Recognition of a NifU Family Protein by a Helical Minibinder

A protein surface crowded with charged side chains is already well served by water, and a partner must repay the cost of displacing that water. The site considered here, on the SUF system NifU family Fe-S cluster assembly protein from Atopobiaceae, posed this problem with a mixture of carboxylates, basic groups and a few nonpolar side chains.

Target sequence: MAANDLYNAEFMDHVSHPDYKYQMDNPTVSHEGVNPSCGDELTFSVRIEDGKIAEAAFVGSGCAISQASADIMSDLMIDRTPEEAIELCKLFERMIRGEETDEAVLDQLEDANILHDIAHMPARVKCAELAWHTLEEMLEAHSSGSAATGASTTEDGADSERAEDGAASAKDGE

Starting sequence of the 72-residue minibinder: SRRAIYDALLEIFRREAERLVAEGVTSRNELLSEFLKELKRYEKANGLRRNSALRRAAIEIFFDLVEAARAQ

Backbone model:
């Protein structure tokens, strides 16, 4: 995309100098997010302490939009409870799809609002949503006691379902 | 008043570096994560939007202070 309002200095800074792109040492939960349309493959991690997200980080490869979105999301989620984070993910998805336009409501997304213009680029919506959708899913599974993970083989068994299945570990089974 | 803000900011950075070193945190990633949390709190308390130049400068100063704390 040619330089325009979306690719302003703030957006490009999240691409060139991400604050949260690194491998977390002691994650509470991690989950891979994949967007096959763009070839995005990112792994998102959070560490939860005392009922709040103490650390958020991601690694992997993806387009500029998916990486900037992941960095912006990670920054927004620090010090929030998982429940607050899930609601912010849902709000972001409504914003990026043009389903929420009330500025007072959208102020909750802080700097994520710079991604608003992605709604005018339908091919890029999935790139922008990847981090938020993945985080929402992993936090919902964690809060529910990981029913899907508990159904997958956790110790010796196998489950061949992929990240989309919440298997958490392909080599441990399912 | 700018000097007072600058002194308060440096004290926050120094206190955080000394605390983390005293707790035995050695991972650069964990040090960075804890410091970014404090930077975000400072930004919110002062009505500042994220500024990458400020964050990069602050991170550099923070890690210099970590090295100083380790040398003690």
């Amino acid at each position: 995309m040619a330089a325009n309002d979306l690719y302003n200095a703030e957006f490009m800074d999240h691409v060139s100098h991400p604050d949260y792109k690194y491998q977390m040492d002691n994650p509470t939960v991690s989950h891979e997010g994949v967007n096959p349309s763009c070839g995005d493959e990112l792994t998102f991690s959070v560490r939860i302490e005392d009922g709040k997200i103490a650390e958020a980080a991601f690694v992997g490869s993806g387009c500029a939009i998916s990486q900037a979105s992941a960095d912006i999301m990670s920054d927004l989620m620090i010090d929030r409870t998982p429940e607050e984070a899930i609601e912010l993910c849902k709000l972001f998805e409504r914003m990026i799809r043009g389903e929420e336009t009330d500025e007072a409501v959208l102020d909750q997304l802080e700097d994520a609002n710079i991604l608003h213009d992605i709604a005018h680029m339908p091919a890029r919506v999935k790139c922008a949503e990847l981090a938020w959708h993945t985080l929402e899913e992993m936090l919902e599974a964690h809060s529910s006691g990981s029913a899907a993970t508990g159904a997958s083989t956790t110790e010796d068994g196998a489950d061949s379902e992929r990240a989309e299945d919440g298997a958490a570990s392909a080599k441990d089974g399912e | 008043s700018r000097r007072a803000i600058y002194d308060a900011l440096l004290e926050i950075f120094r206190r955080e570096a000394e605390r983390l070193v005293a707790e035995g945190v050695t991972s650069r990633n964990e040090l960075l994560s804890e410091f970014l949390k404090e930077l975000k709190r400072y930004e919110k308390a002062n009505g500042l939007r994220r500024n990458s130049a400020l964050r990069r400068a602050a991170i550099e100063i923070f890690f210099d202070l970590v090295e100083a704390a380790r040398a003690q």

All complexes were modelled, and all binding outcomes were predicted from those models rather than measured. Each mutant was made from the parent sequence, meaning the best binder up to that point.

The first mutant, Asn29Asp/Leu36Phe, altered helix 2 of a starting binder that had no reliable placement on the target. Predicted recognition was poorer than in the parent sequence. The mutant could not be placed either, so no contacts explained the difference.

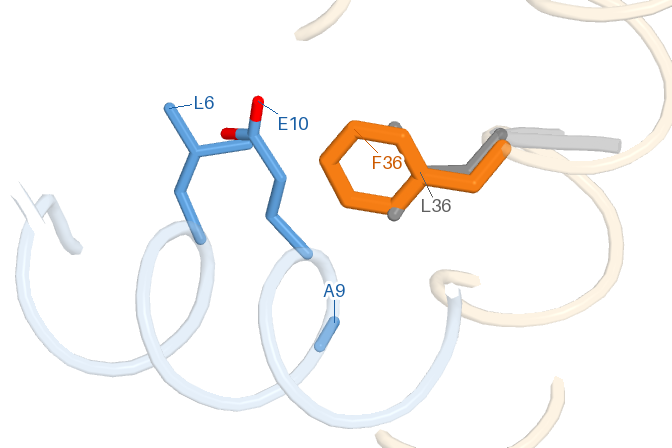
Leu36Phe near target Leu6, Ala9 and Glu10, with the old binder laid onto the new pose, the old side chain gray, the new one orange and target residues blue. These views use one predicted model apiece and draw its polar contacts as dashes; the discussion ignores those that don't recur across predictions.

Lys37Arg exchanged one cation for another in helix 2, where the lysine had no assignable partners. Against the parent sequence, it was predicted to make a far better binder, and it was carried forward. A defined complex emerged, with Arg37 lying against target Ala54, Ile78 and Asp79 and forming a salt bridge to Asp79. The broad, flat guanidinium group probably covered this patch better than lysine could.

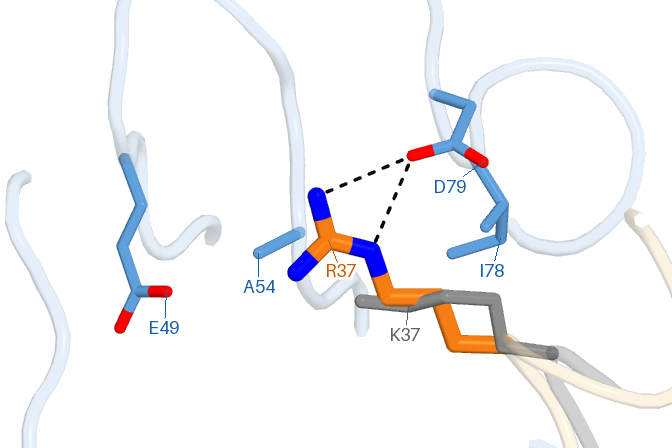
Lys37Arg beside target Ala54, Ile78 and Asp79.

Leu36Met/Arg49Ser changed a leucine resting on target Asp19 and Tyr20 and a loop arginine that grazed target Asp111. In silico, the pair lowered affinity sharply. No dependable binding mode remained. Flexible methionine may have fitted less well than branched leucine, but neither mutation was isolated.

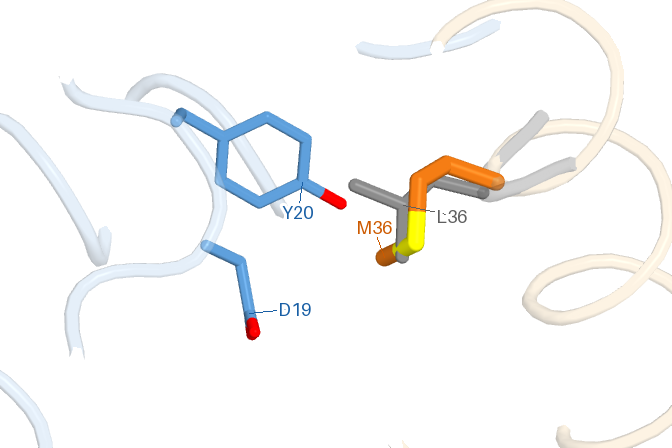
Leu36Met beside target Asp19 and Tyr20.

Lys40Tyr replaced a helix 2 lysine that bridged target Asp75 and Glu110. In this mutant, modelled recognition was far poorer than in the parent sequence. The binder lost its defined position, presumably because a bulky neutral ring could not compensate the two carboxylates.

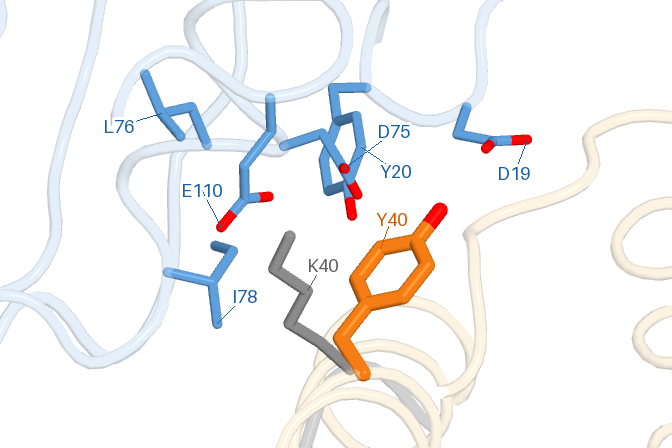
Lys40Tyr laid onto the earlier pose, near target Asp75, Ile78 and Glu110.

Asn29Glu altered an asparagine early in helix 2 that leaned on target Tyr22 and hydrogen-bonded to the backbone of target Gln23. The mutation was predicted to leave a much poorer binder. Placement became uncertain, plausibly because glutamate is longer and cannot donate a hydrogen bond as an amide does.

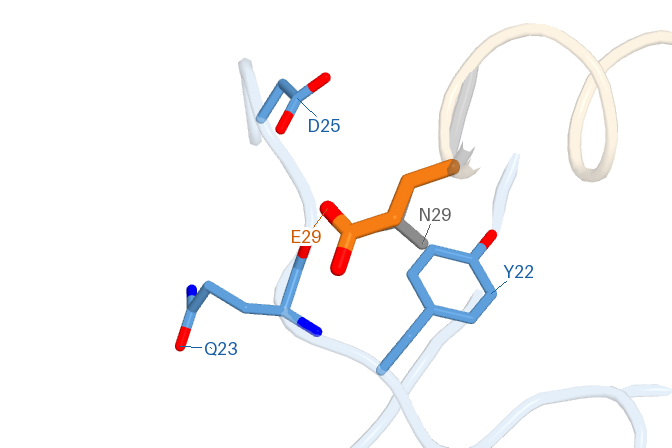
Asn29Glu laid onto the earlier pose, near target Tyr22, Gln23 and Asp25.

Leu32Pro/Arg37Gln replaced a leucine that brushed target Asp19 and the arginine paired with target Asp79. Computed affinity fell steeply. Pro32 made no lasting contact, while Gln37 touched target Ala54 and bonded to its backbone but relinquished Ile78 and Asp79. Binder Arg50 gained a salt bridge to target Asp111, but links to target Asp25 and Arg47 disappeared. Both proline strain in helix 2 and reduced coverage at position 37 could have contributed.

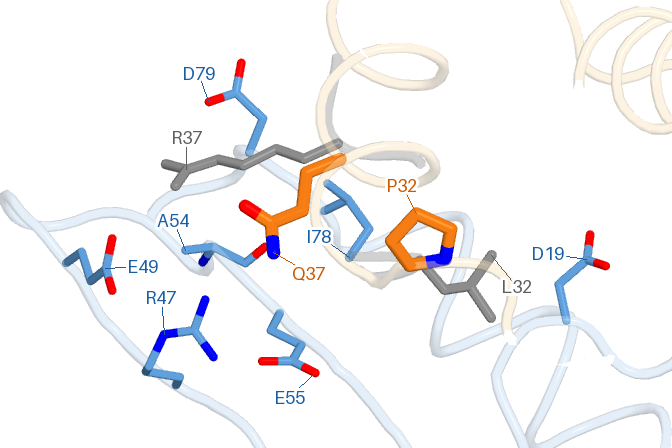
Leu32Pro/Arg37Gln with target Asp19, Ala54, Ile78 and Asp79.

Glu34Ala/Arg37Lys removed a helix 2 glutamate paired with target Arg47 and restored lysine opposite target Asp79. Predicted recognition was poorer than in the parent sequence. Ala34 had no steady partner, and Lys37 kept the salt bridge and the contact with target Ile78 but no longer reached Ala54. The lost ion pair, the reduced packing or both may have been responsible.

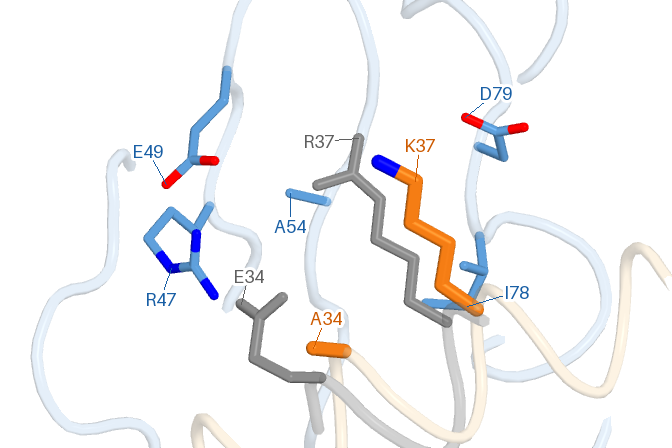
Glu34Ala/Arg37Lys with target Arg47, Ala54, Ile78 and Asp79.

Arg49Asn shortened the loop residue that grazed target Asp111. It was predicted to leave binding essentially unchanged, and the parent sequence was retained. Asn49 made no persistent contact. Binder Arg50 and Arg56 gained packing against target Asp111 and Asp13, respectively, while hydrogen bonds to target Gln23 and Asp25 were lost. Arg49 apparently contributed little in this background.

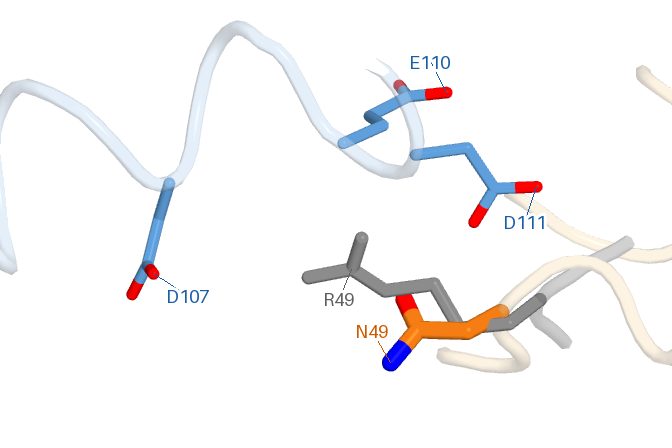
Arg49Asn near target Asp107, Glu110 and Asp111.

Lys44Arg changed a lysine late in helix 2 that sat near the like charge of target Arg80. In silico, affinity rose greatly, and the mutant became the parent sequence. Arg44 remained near Arg80, but formed a salt bridge with target Glu110 and hydrogen bonds to the target backbone at Leu76 and Ile78. Binder Arg56 also settled against target Asp13. The reach and multiple donors of arginine probably outweighed the remaining repulsion.

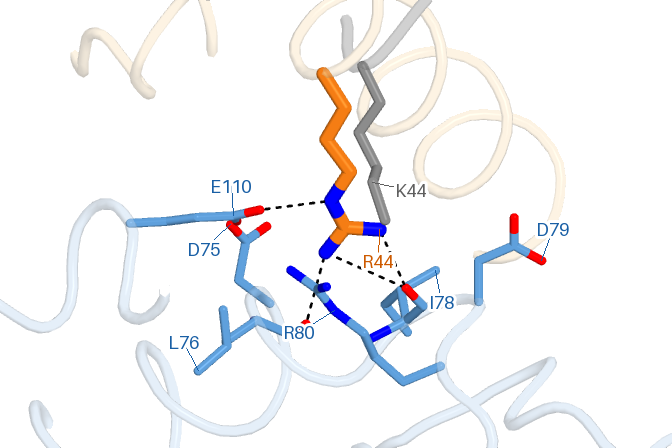
Lys44Arg among target Leu76, Ile78, Arg80 and Glu110.

Arg44Leu/Arg50Lys replaced that arginine together with a loop arginine that engaged target Glu10, Asp13, His14, Asp19 and Asp111. In this mutant, modelled recognition was far poorer. Leu44 only skimmed the surface, and Lys50 shifted to touch target Asp75 and pair with Asp111. Two polar networks were dismantled together, so their shares of the loss could not be separated.

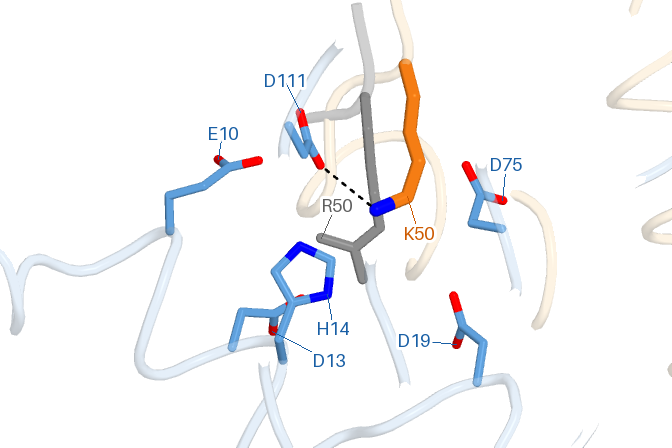
Arg50Lys among target Glu10, Asp13, Asp19, Asp75 and Asp111.

Leu32Arg/Ser33Lys put cations at helix 2 positions that had brushed target Asp19 and rested on target Glu55, respectively. Against the parent sequence, the pair was predicted to give a far poorer binder. No convincing complex formed. Nearby carboxylates were evidently not enough, perhaps because the long side chains crowded the interface or approached target Arg47.

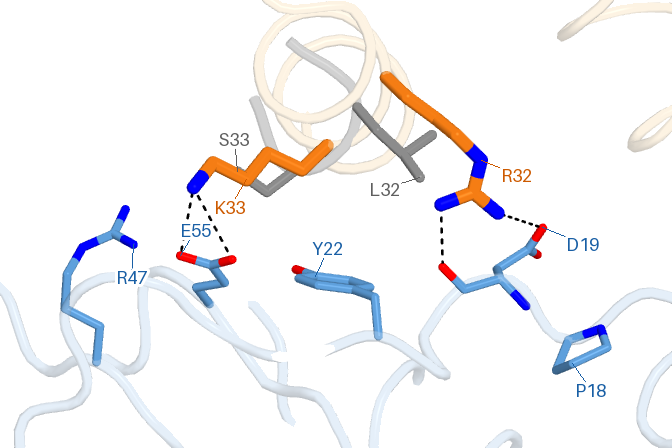
Leu32Arg/Ser33Lys near target Asp19, Tyr22, Arg47 and Glu55.

Phe13Ala/Ser33Ala trimmed a helix 1 phenylalanine with no regular target contact and the serine against target Glu55. Computed affinity rose, and both mutations were kept. Ala13 stayed off the target and Ala33 still touched Glu55, while binder Arg56 lost packing on target Asp13 and a salt bridge to Asp19. These contacts did not explain the gain, although alanine's preference for helices may have helped.

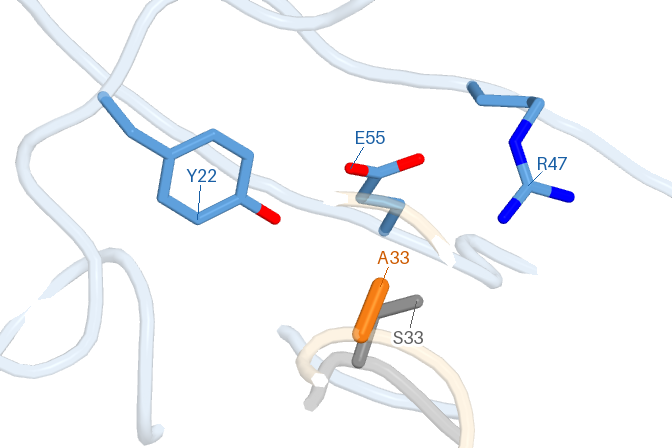
Ser33Ala beside target Tyr22, Arg47 and Glu55.

Leu32Tyr/Arg37Phe replaced a leucine now resting on target Tyr22 and the arginine covering target Ala54, Ile78 and Asp79. Predicted recognition was about equal to that of the parent sequence, which was retained. Phe37 covered the same patch without a salt bridge, and Tyr32 touched target Tyr22 and Asp19, bonding to the latter's backbone. Contacts around the binder's loop also rearranged. Flat packing at position 37 may have mattered more than charge, unless Tyr32 offset a loss.

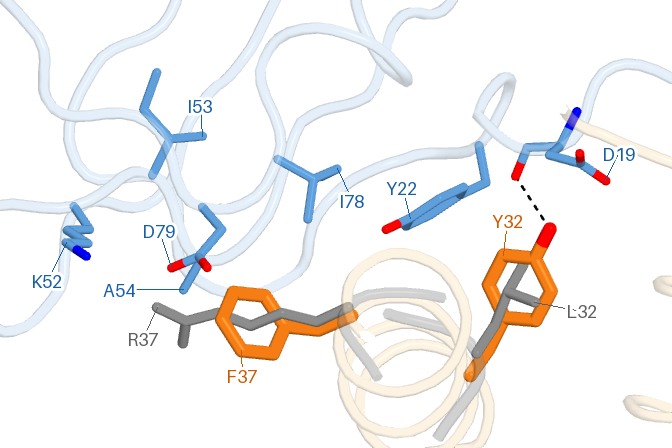
Leu32Tyr/Arg37Phe with target Asp19, Tyr22, Ala54, Ile78 and Asp79.

Lys40Arg/Arg49Glu changed the lysine between target Asp75 and Glu110 and a loop arginine that by now paired with target Asp107 and bonded to the backbone of Glu110. The combination was predicted to leave a much poorer binder. Arg40 kept both salt bridges and added a bond to the Asp75 backbone, whereas Glu49 disengaged, and binder Leu36 and Arg55 lost packing on target Asp19. Repulsion of Glu49 by the acidic surface seemed the likelier cause, though it was not tested alone.

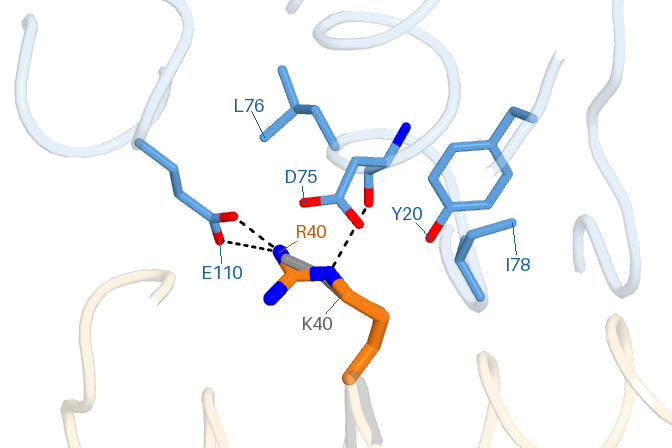
Lys40Arg among target Asp75, Ile78 and Glu110.

Asn29Val replaced the amide that met target Tyr22 and the Gln23 backbone. In silico, it lowered affinity severely. The binder could no longer be placed reliably. Valine, like glutamate, lacks a side-chain donor, which suggested that the hydrogen bond mattered.

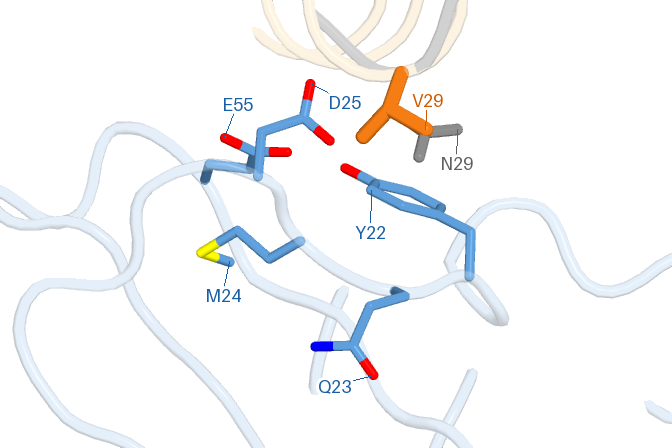
Asn29Val laid onto the earlier pose, near target Tyr22, Gln23 and Asp25.

Arg50Asn shortened the loop arginine that lay on target His14 and bridged Glu10, Asp13 and Asp19. In this mutant, predicted recognition was far poorer than in the parent sequence. Asn50 made only a hydrogen bond from its backbone to target Asp111, and binder Ser52 switched its hydrogen bond from target Glu10 to Asp13. A short neutral amide presumably could not satisfy the carboxylate cluster.

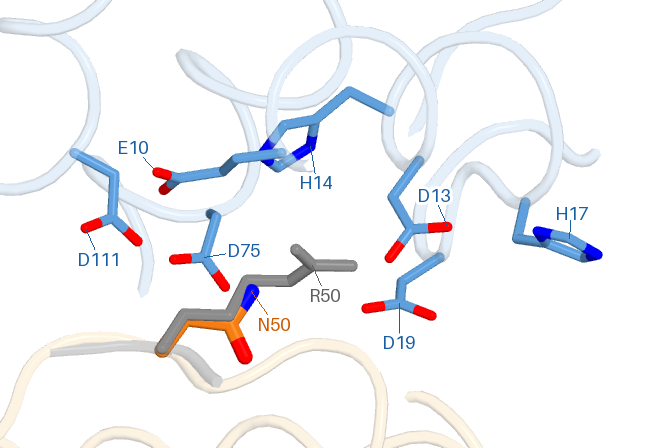
Arg50Asn among target Glu10, Asp13, His14, Asp19 and Asp111.

The best design overall carried Phe13Ala/Ser33Ala/Lys37Arg/Lys44Arg. It had a confidently modelled interface and was predicted to bind far better than the start.

Final sequence: SRRAIYDALLEIARREAERLVAEGVTSRNELLAEFLRELKRYERANGLRRNSALRRAAIEIFFDLVEAARAQ

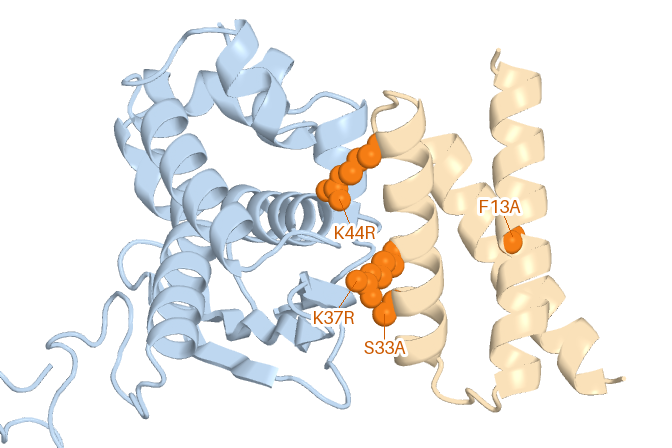
The final complex, with the target pale blue, the binder pale orange and side chains that differ from the start as orange spheres.

The predictions favored a binder that presented precisely placed cations from helix 2 and the following loop. These were Lys40 between target Asp75 and Glu110, Arg44 reaching the target backbone and Glu110, and Arg50 in the cluster of target Glu10, Asp13 and Asp19. Binder position 37 suited a broad side chain over target Ala54, Ile78 and Asp79, with arginine preferred to lysine and phenylalanine tolerated alongside Tyr32. Position 29 favored the hydrogen-bonding amide of asparagine. Evidence for binder Ala13, Ala33, Glu34 and Leu36 was less direct, since it came from paired mutations.

The predictions disfavored tyrosine at binder position 40, glutamate or valine at 29, and asparagine at 50. Paired mutations also cautioned against proline within helix 2, long cations at 32 and 33, and an acid at 49. On this largely acidic surface, positive charge appeared to help where the length and shape of the side chain also fitted.